Designing a nanobody against an Agrobacterium azoreductase

The target is an FMN-dependent NADH-azoreductase from Agrobacterium. The site is a largely helical patch, bordered by strands and loops, where acidic side chains lie among hydrophobic ones.

Target sequence: MKVFHVNASPRGTISTSLETAEHFLAQLGTAKPIQIDRLNLFSGELPEFGETAAAAKMALFSGAEMSVPQAKAWADVRSVYERLEAADLLVISTPLWNNGTPYALKQFIDIVTQPGWSFGFNPSTGYAPLLTGRKAVLIQASGVYYENIQSGFGSDFNMPYLMDWLDFIGIELAGRIDFSPTVLNMDVNTTKAETLAKAEALALAVAHNGERAHEVTG

Starting nanobody (VHH): QVQLQESGGGLVQPGGSLRLSCTASESIYKFRSMGWYRQISGKERELVARINIYTSRKDYSDSVKGRFTITRDNTKNTVYLQMNSLKRGDTAVYYCNAKKSRFDDGEDIWGQGTQVTVSS

Folding the sequences together gives this model.
């Protein structure tokens, strides 16, 4: 099983979402042979999607020739997508920041979510997913917010967005793990134990249901 | 073919409680929402309670607010309806409902129905 682990936490080794993801991957690896491709979104490995990459994309769609810098910028963008395309399982570990998606995770999504790569479009029938046959696991840590929290204590627009994005590109969500709350939690050790137990159970479920079929793209 | 398996219906006295369960044959994450509708004899099906799988937002009909609670266990692909302070007017066939993703245009999944009868 090829796993692509995308880490969107800038906190490094003290990250709760990253710790949970590492525990999940460790348990998965004991149940099934895995190869892990790791991308840390805050280590500087993610290419910019700026003026040069945007111009390369425009040149590609218009049939114009790319300059040498444009070709390089586009190749860097494509190489990130190819890591996603090669994977059987996408694992995303992320904090909940400002009720939403950390900017580097949104940058990653914008890089890999390209027409003809991750989705198609037909004028008569609309959008169609191109990454069917793959699965994902989402792991989020939040400081204050938790499910069913009183409305004055924040919102979660990250996990619903990520779930909708996965559906859009055709990646089946195998499960989500929420480590919450991590701030002002007198029972945080219990919360951690419960979260890690959920990660173990999900890893076993993913190992048993790991068979995948790739569809031929048209 | 996704199937929804309902349980927990039955006969109960006014003021009593029941808990309905609905288990999906596939992962709950394949749905955008799950919930419960009911059909009172001679009437159309009406929404009772619904939970959005993505946001955890819960919607209740006005007639059950404060008495019924929808919950879920994602690891069991199951939603529950806790029905407290039951009234004779709650007598109905209760149906589990699930709505698929955006690419399954308009298709709802329904359970077989379970009878709830509130009578002394």

Numbering runs sequentially along each chain, not by an antibody scheme. The target's helical residues include Pro160, Tyr161, Met163, Asp164, Asp167 and Phe168, while Glu147 and Glu172 sit in loops. All structures and binding effects here are model predictions, so experiments might show something different. Each design is made from the current lead, initially the starting nanobody, and compared with it.

What happens with Ser27Thr/Arg102Ile, in the binder's CDR1 and CDR3 loops?

Result: Predicted affinity falls sharply. Ser27 only grazes target Leu173, but Arg102 forms a salt bridge with target Asp164, which isoleucine cannot make. That loss is a plausible cause, though the variant has no reliable pose to inspect.

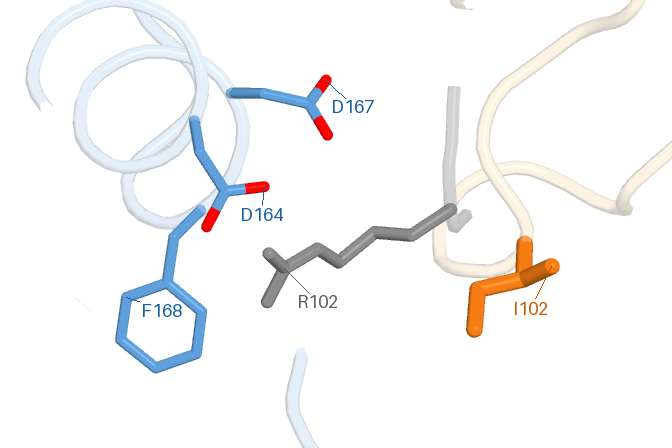
Arg102Ile overlaid on the earlier pose, with the old side chain gray, the new one orange, and target Asp164, Asp167 and Phe168 blue. These views use one predicted model apiece and draw its polar contacts as dashes; some don't hold up in repeat predictions, and the text doesn't count them.

How does Ser56Lys/Lys58Thr, both in CDR2, fare?

Result: It ranks far worse. Ser56 hydrogen-bonds to target Glu147 and rests against it, while Lys58 brushes target Asn148. A lysine near a glutamate looks attractive on paper, yet the model cannot place this variant with confidence.

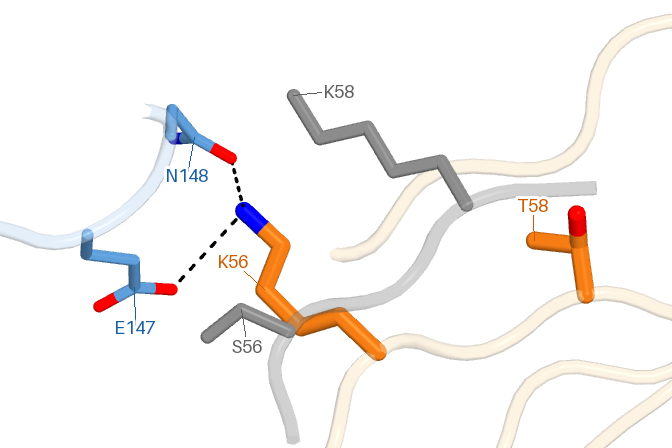
Ser56Lys/Lys58Thr beside target Glu147 and Asn148.

What about Ser56Leu/Ser101Asp, in CDR2 and CDR3?

Result: The calculation strongly disfavors it and leaves the pose uncertain. Leucine cannot keep the hydrogen bond from Ser56 to target Glu147. Ser101 hydrogen-bonds to target Asp167, so an aspartate there may also bring like charges together.

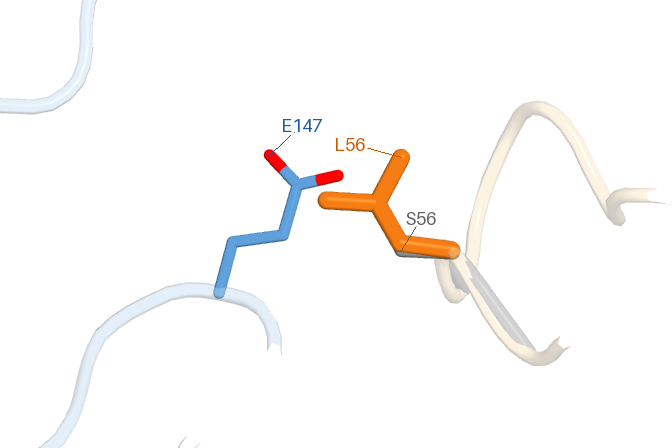
Ser56Leu overlaid on the earlier pose, beside target Glu147.

Does Ser56His/Arg102Lys, in the same loops, make a difference?

Result: Predicted binding is greatly reduced, and no dependable complex emerges. Histidine, like lysine and leucine, may be too large for the serine's place beside target Glu147. Alternatively, lysine may keep the charge of Arg102 without matching its geometry at target Asp164.

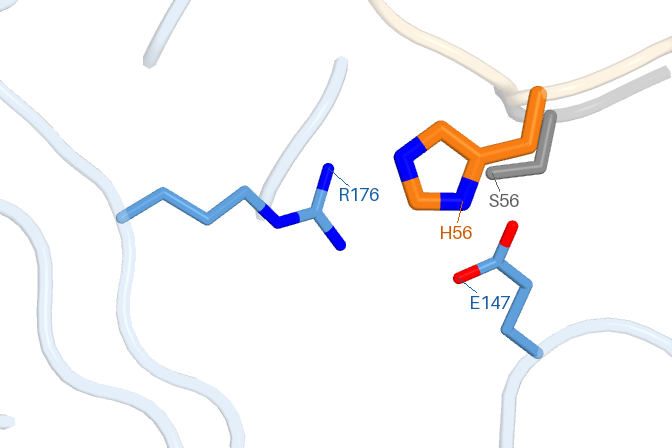
Ser56His with target Glu147 and Arg176.

What follows from Tyr54Leu/Phe103Leu, which puts leucines in CDR2 and CDR3?

Result: This design comes out far behind in the prediction. Tyr54 lies against target Pro160, Met163 and Asp164, and Phe103 against target Tyr127, Ala128, Pro129, Asp167 and Phe168. Leucines probably cover these surfaces less well than rings, although their placement is unresolved.

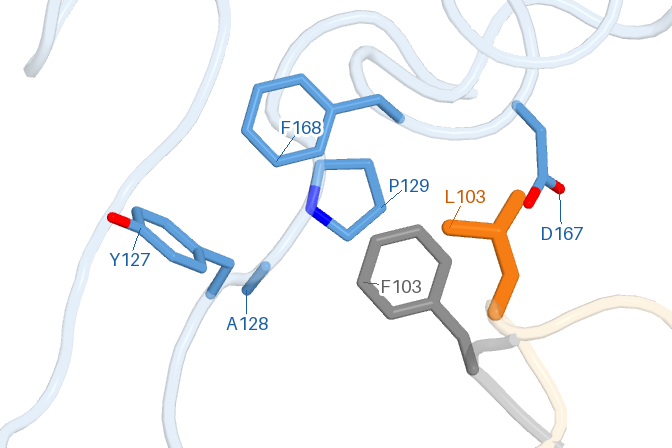
Phe103Leu overlaid on the earlier pose, among target Tyr127, Ala128, Pro129, Asp167 and Phe168.

Where does Thr55Trp/Phe103Tyr, also in CDR2 and CDR3, rank?

Result: It ranks better and becomes the current lead. Thr55 touches only target Pro160, whereas tryptophan spreads over Pro160, Tyr161 and Asp164 and hydrogen-bonds to Asp164. Tyr103 gives up packing with target Tyr127 and Asp167 but adds a hydrogen bond to the Phe168 backbone. Both new side chains pair a ring with a hydrogen-bond donor, which seems to suit this mixed surface, and either could be responsible.

The pose also shifts. Binder Tyr29 leaves target Leu173 and Gly175 and hydrogen-bonds to Glu147. Binder Lys30 trades its packing against target Glu172 for contact with Ala174, including a hydrogen bond to that residue's backbone.

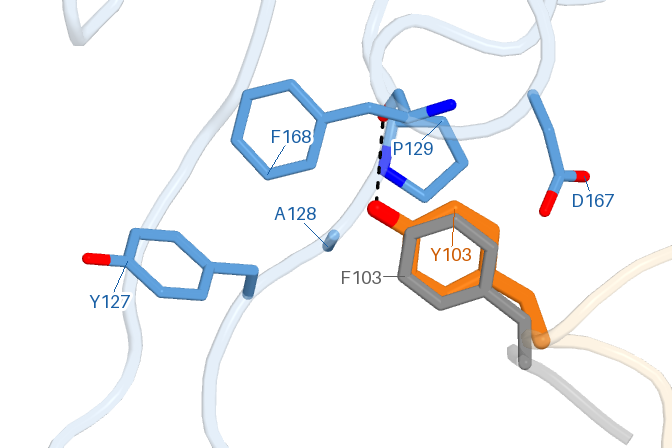
Phe103Tyr among target Tyr127, Ala128, Pro129, Asp167 and Phe168.

What does Ile28Leu/Lys30Leu do in CDR1?

Result: Predicted affinity rises, and both mutations are carried forward. Leu30 settles against target Leu173 in place of the lysine's contacts with Ala174, and binder Arg102 gains packing against target Asp167. The hydrophobic pairing may explain the gain. Position 28 has no lasting target contact before or after, though an indirect effect is possible.

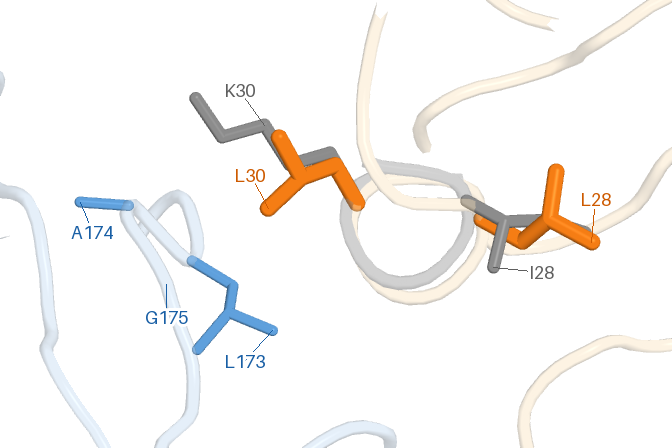
Ile28Leu/Lys30Leu with target Leu173, Ala174 and Gly175.

How does the calculation treat Arg32Tyr/Lys99Arg, in CDR1 and CDR3?

Result: The pair is favored and joins the current lead. Arg32 forms salt bridges with target Asp164 and Asp167, while tyrosine merely skims Asp167. Neither side chain at binder position 99 holds a steady contact with the target. The contacts do not explain this gain.

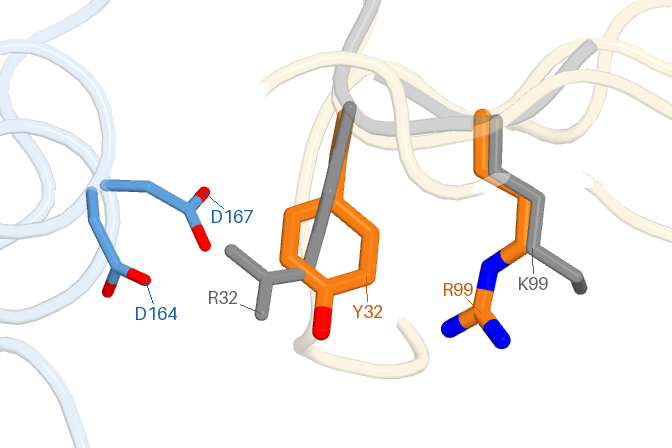
Arg32Tyr/Lys99Arg with target Asp164 and Asp167.

What is the effect of Leu30Asp/Trp55Tyr, in CDR1 and CDR2?

Result: Predicted binding is much reduced. Leu30 by now rests on target Leu173 and Ala174, whereas aspartate hardly reaches Leu173. Tyr55 keeps target Pro160 and Asp164 but loses Tyr161 and the hydrogen bond, and binder Tyr54 loses target Asp167. A charge at a nonpolar spot and a smaller ring may both contribute.

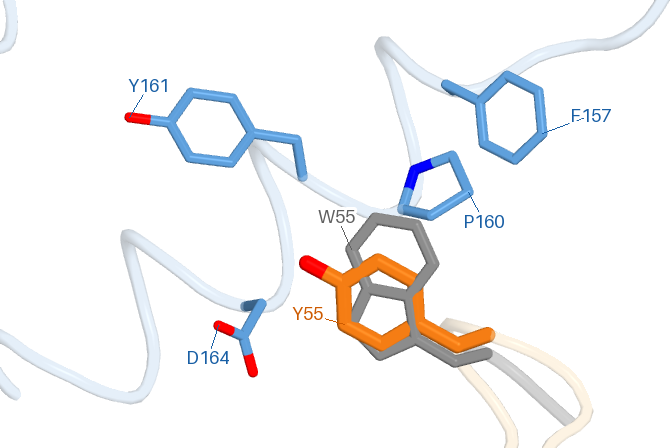
Trp55Tyr with target Phe157, Pro160, Tyr161 and Asp164.

And Trp55Thr/Arg102His, which restores the starting residue in CDR2 while altering CDR3?

Result: It ranks far worse, without a trustworthy pose. In the current lead, Arg102 bridges to target Asp164 and Asp167, makes backbone-involving hydrogen bonds with both, and lies against Asp167 and Phe168. Histidine, shorter and mostly neutral, is unlikely to sustain that network, and threonine lacks the tryptophan's broad surface.

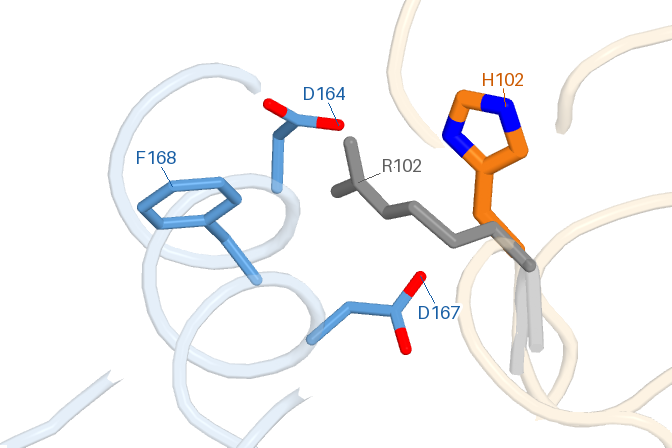
Arg102His with target Asp164, Asp167 and Phe168.

How does Trp55Ser/Arg102Tyr compare at those same positions?

Result: Predicted affinity falls steeply, and the binding geometry is unclear. Serine is presumably too small to span target Pro160 and Tyr161, while tyrosine offers no positive charge to target Asp164 and Asp167.

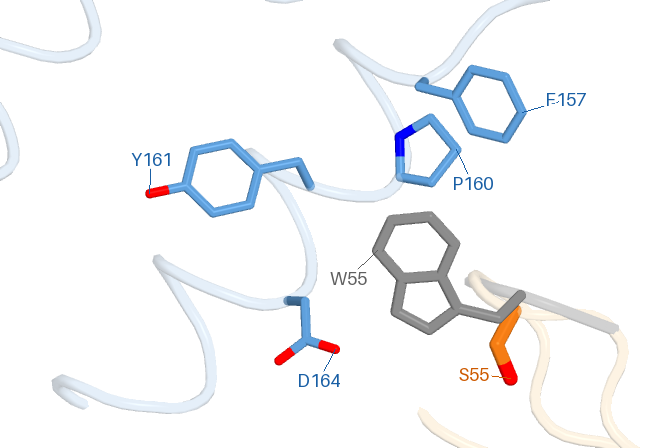
Trp55Ser overlaid on the earlier pose, with target Phe157, Pro160, Tyr161 and Asp164.

What comes of Tyr29Lys/Ser101Tyr, in CDR1 and CDR3?

Result: The design is heavily disfavored by the calculation, which settles on no convincing arrangement. Tyr29 hydrogen-bonds to target Glu147 and leans on Met163 and Arg176, where a lysine might be repelled by the arginine. Tyrosine may also be too long to keep the hydrogen bond from Ser101 to target Asp167.

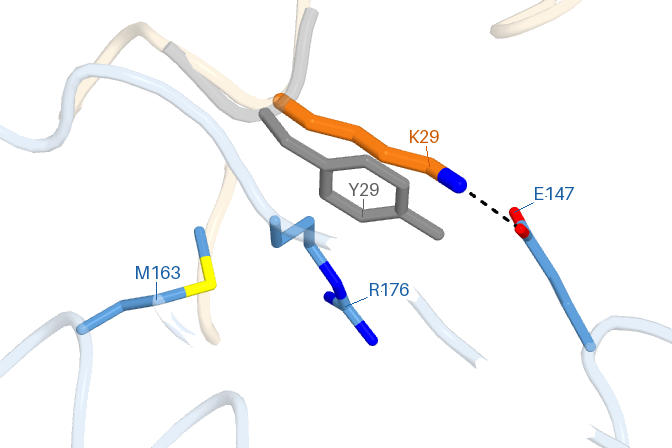
Tyr29Lys with target Glu147, Met163 and Arg176.

Where does Tyr54Phe/Ser101Tyr, in CDR2 and CDR3, land?

Result: It comes out far behind in the prediction. Phe54 keeps the tyrosine's contacts with target Met163, Asp164 and Asp167. Tyr101 loses the serine's hydrogen bond and only brushes target Asp167 and Glu172. Binder Tyr103 lets go of target Phe168, although binder Lys100 gains packing against Glu172. This points toward Ser101Tyr, without isolating it.

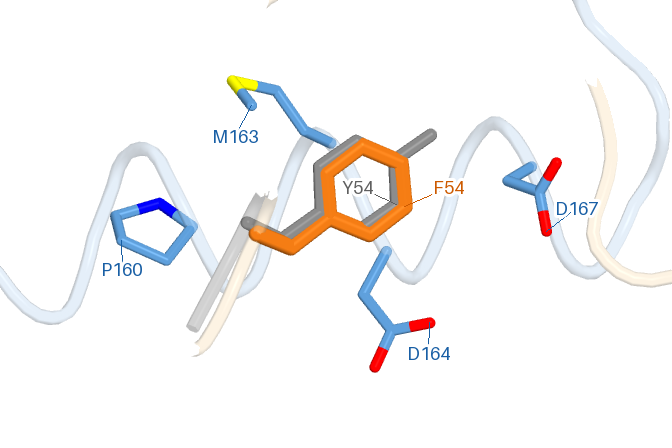
Tyr54Phe with target Pro160, Met163, Asp164 and Asp167.

What does Trp55Ile/Asp108Gln change, in CDR2 and CDR3?

Result: Predicted binding is sharply reduced. Isoleucine maintains none of the tryptophan's contacts with target Pro160, Tyr161 and Asp164, and binder Tyr54 loses target Asp167. Position 108 has no stable target contact either way, suggesting that position 55 needs more than hydrophobicity.

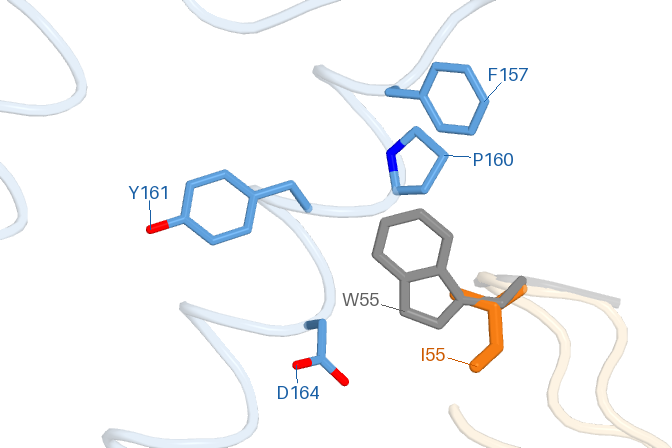
Trp55Ile with target Phe157, Pro160, Tyr161 and Asp164.

How does Leu30Pro/Tyr54Lys, in CDR1 and CDR2, turn out?

Result: It ranks far worse and cannot be placed reliably. Proline may distort the loop where Leu30 meets target Leu173 and Ala174. Lysine complements the target's aspartates in charge but lacks the ring that Tyr54 lays across Met163, Asp164 and Asp167.

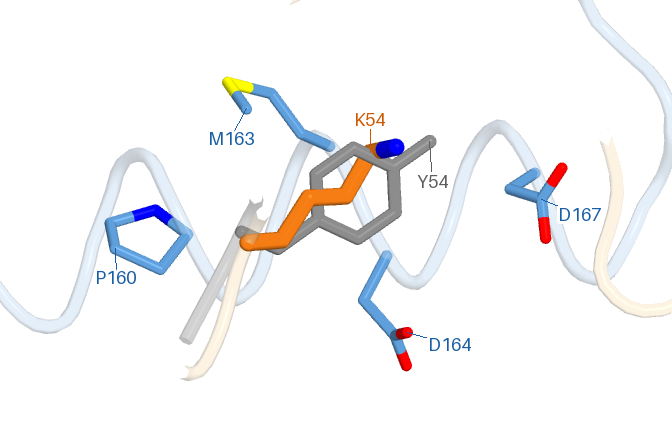
Tyr54Lys with target Pro160, Met163, Asp164 and Asp167.

The best design overall carries Ile28Leu/Lys30Leu/Arg32Tyr/Thr55Trp/Lys99Arg/Phe103Tyr. It ranks far better than the start, and its interface is predicted with confidence.

Final sequence: QVQLQESGGGLVQPGGSLRLSCTASESLYLFYSMGWYRQISGKERELVARINIYWSRKDYSDSVKGRFTITRDNTKNTVYLQMNSLKRGDTAVYYCNARKSRYDDGEDIWGQGTQVTVSS

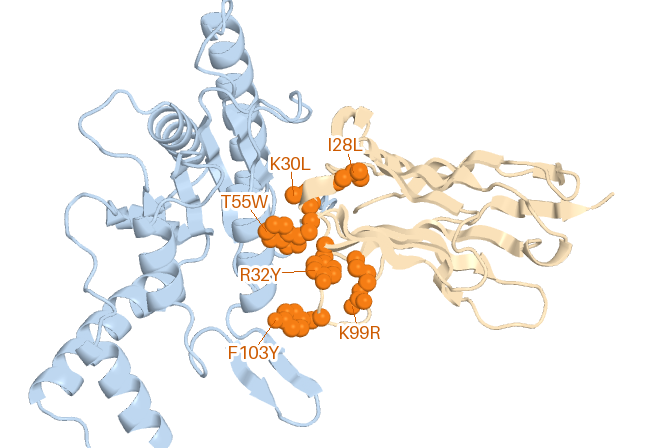
The whole final complex, with the target pale blue, the binder pale orange and side chains that differ from the start as orange spheres.

Against this target, the predictions favor aromatic rings over the helical patch: binder Tyr54 on target Met163, Asp164 and Asp167, Trp55 on target Pro160, Tyr161 and Asp164, and Tyr103 on target Ala128, Pro129 and Phe168. They favor arginine at binder position 102 for the target's aspartates, with a small hydrogen-bonding serine at 101. In CDR1, hydrophobic Leu30 suits target Leu173 and Ala174, while Tyr29 joins framework Asn74 in hydrogen-bonding to target Glu147. Binder Lys100 adds a salt bridge to target Glu172.

The predictions disfavor designs that shrink Trp55, replace Arg102 or Ser101, remove the rings at 29, 54 or 103, put aspartate or proline at 30, or, in the starting design, enlarge Ser56. Because the mutations come in pairs, each warning is an inference. Positive charge alone appears insufficient at this acidic site, where the favored designs combine close packing with well-placed polar groups.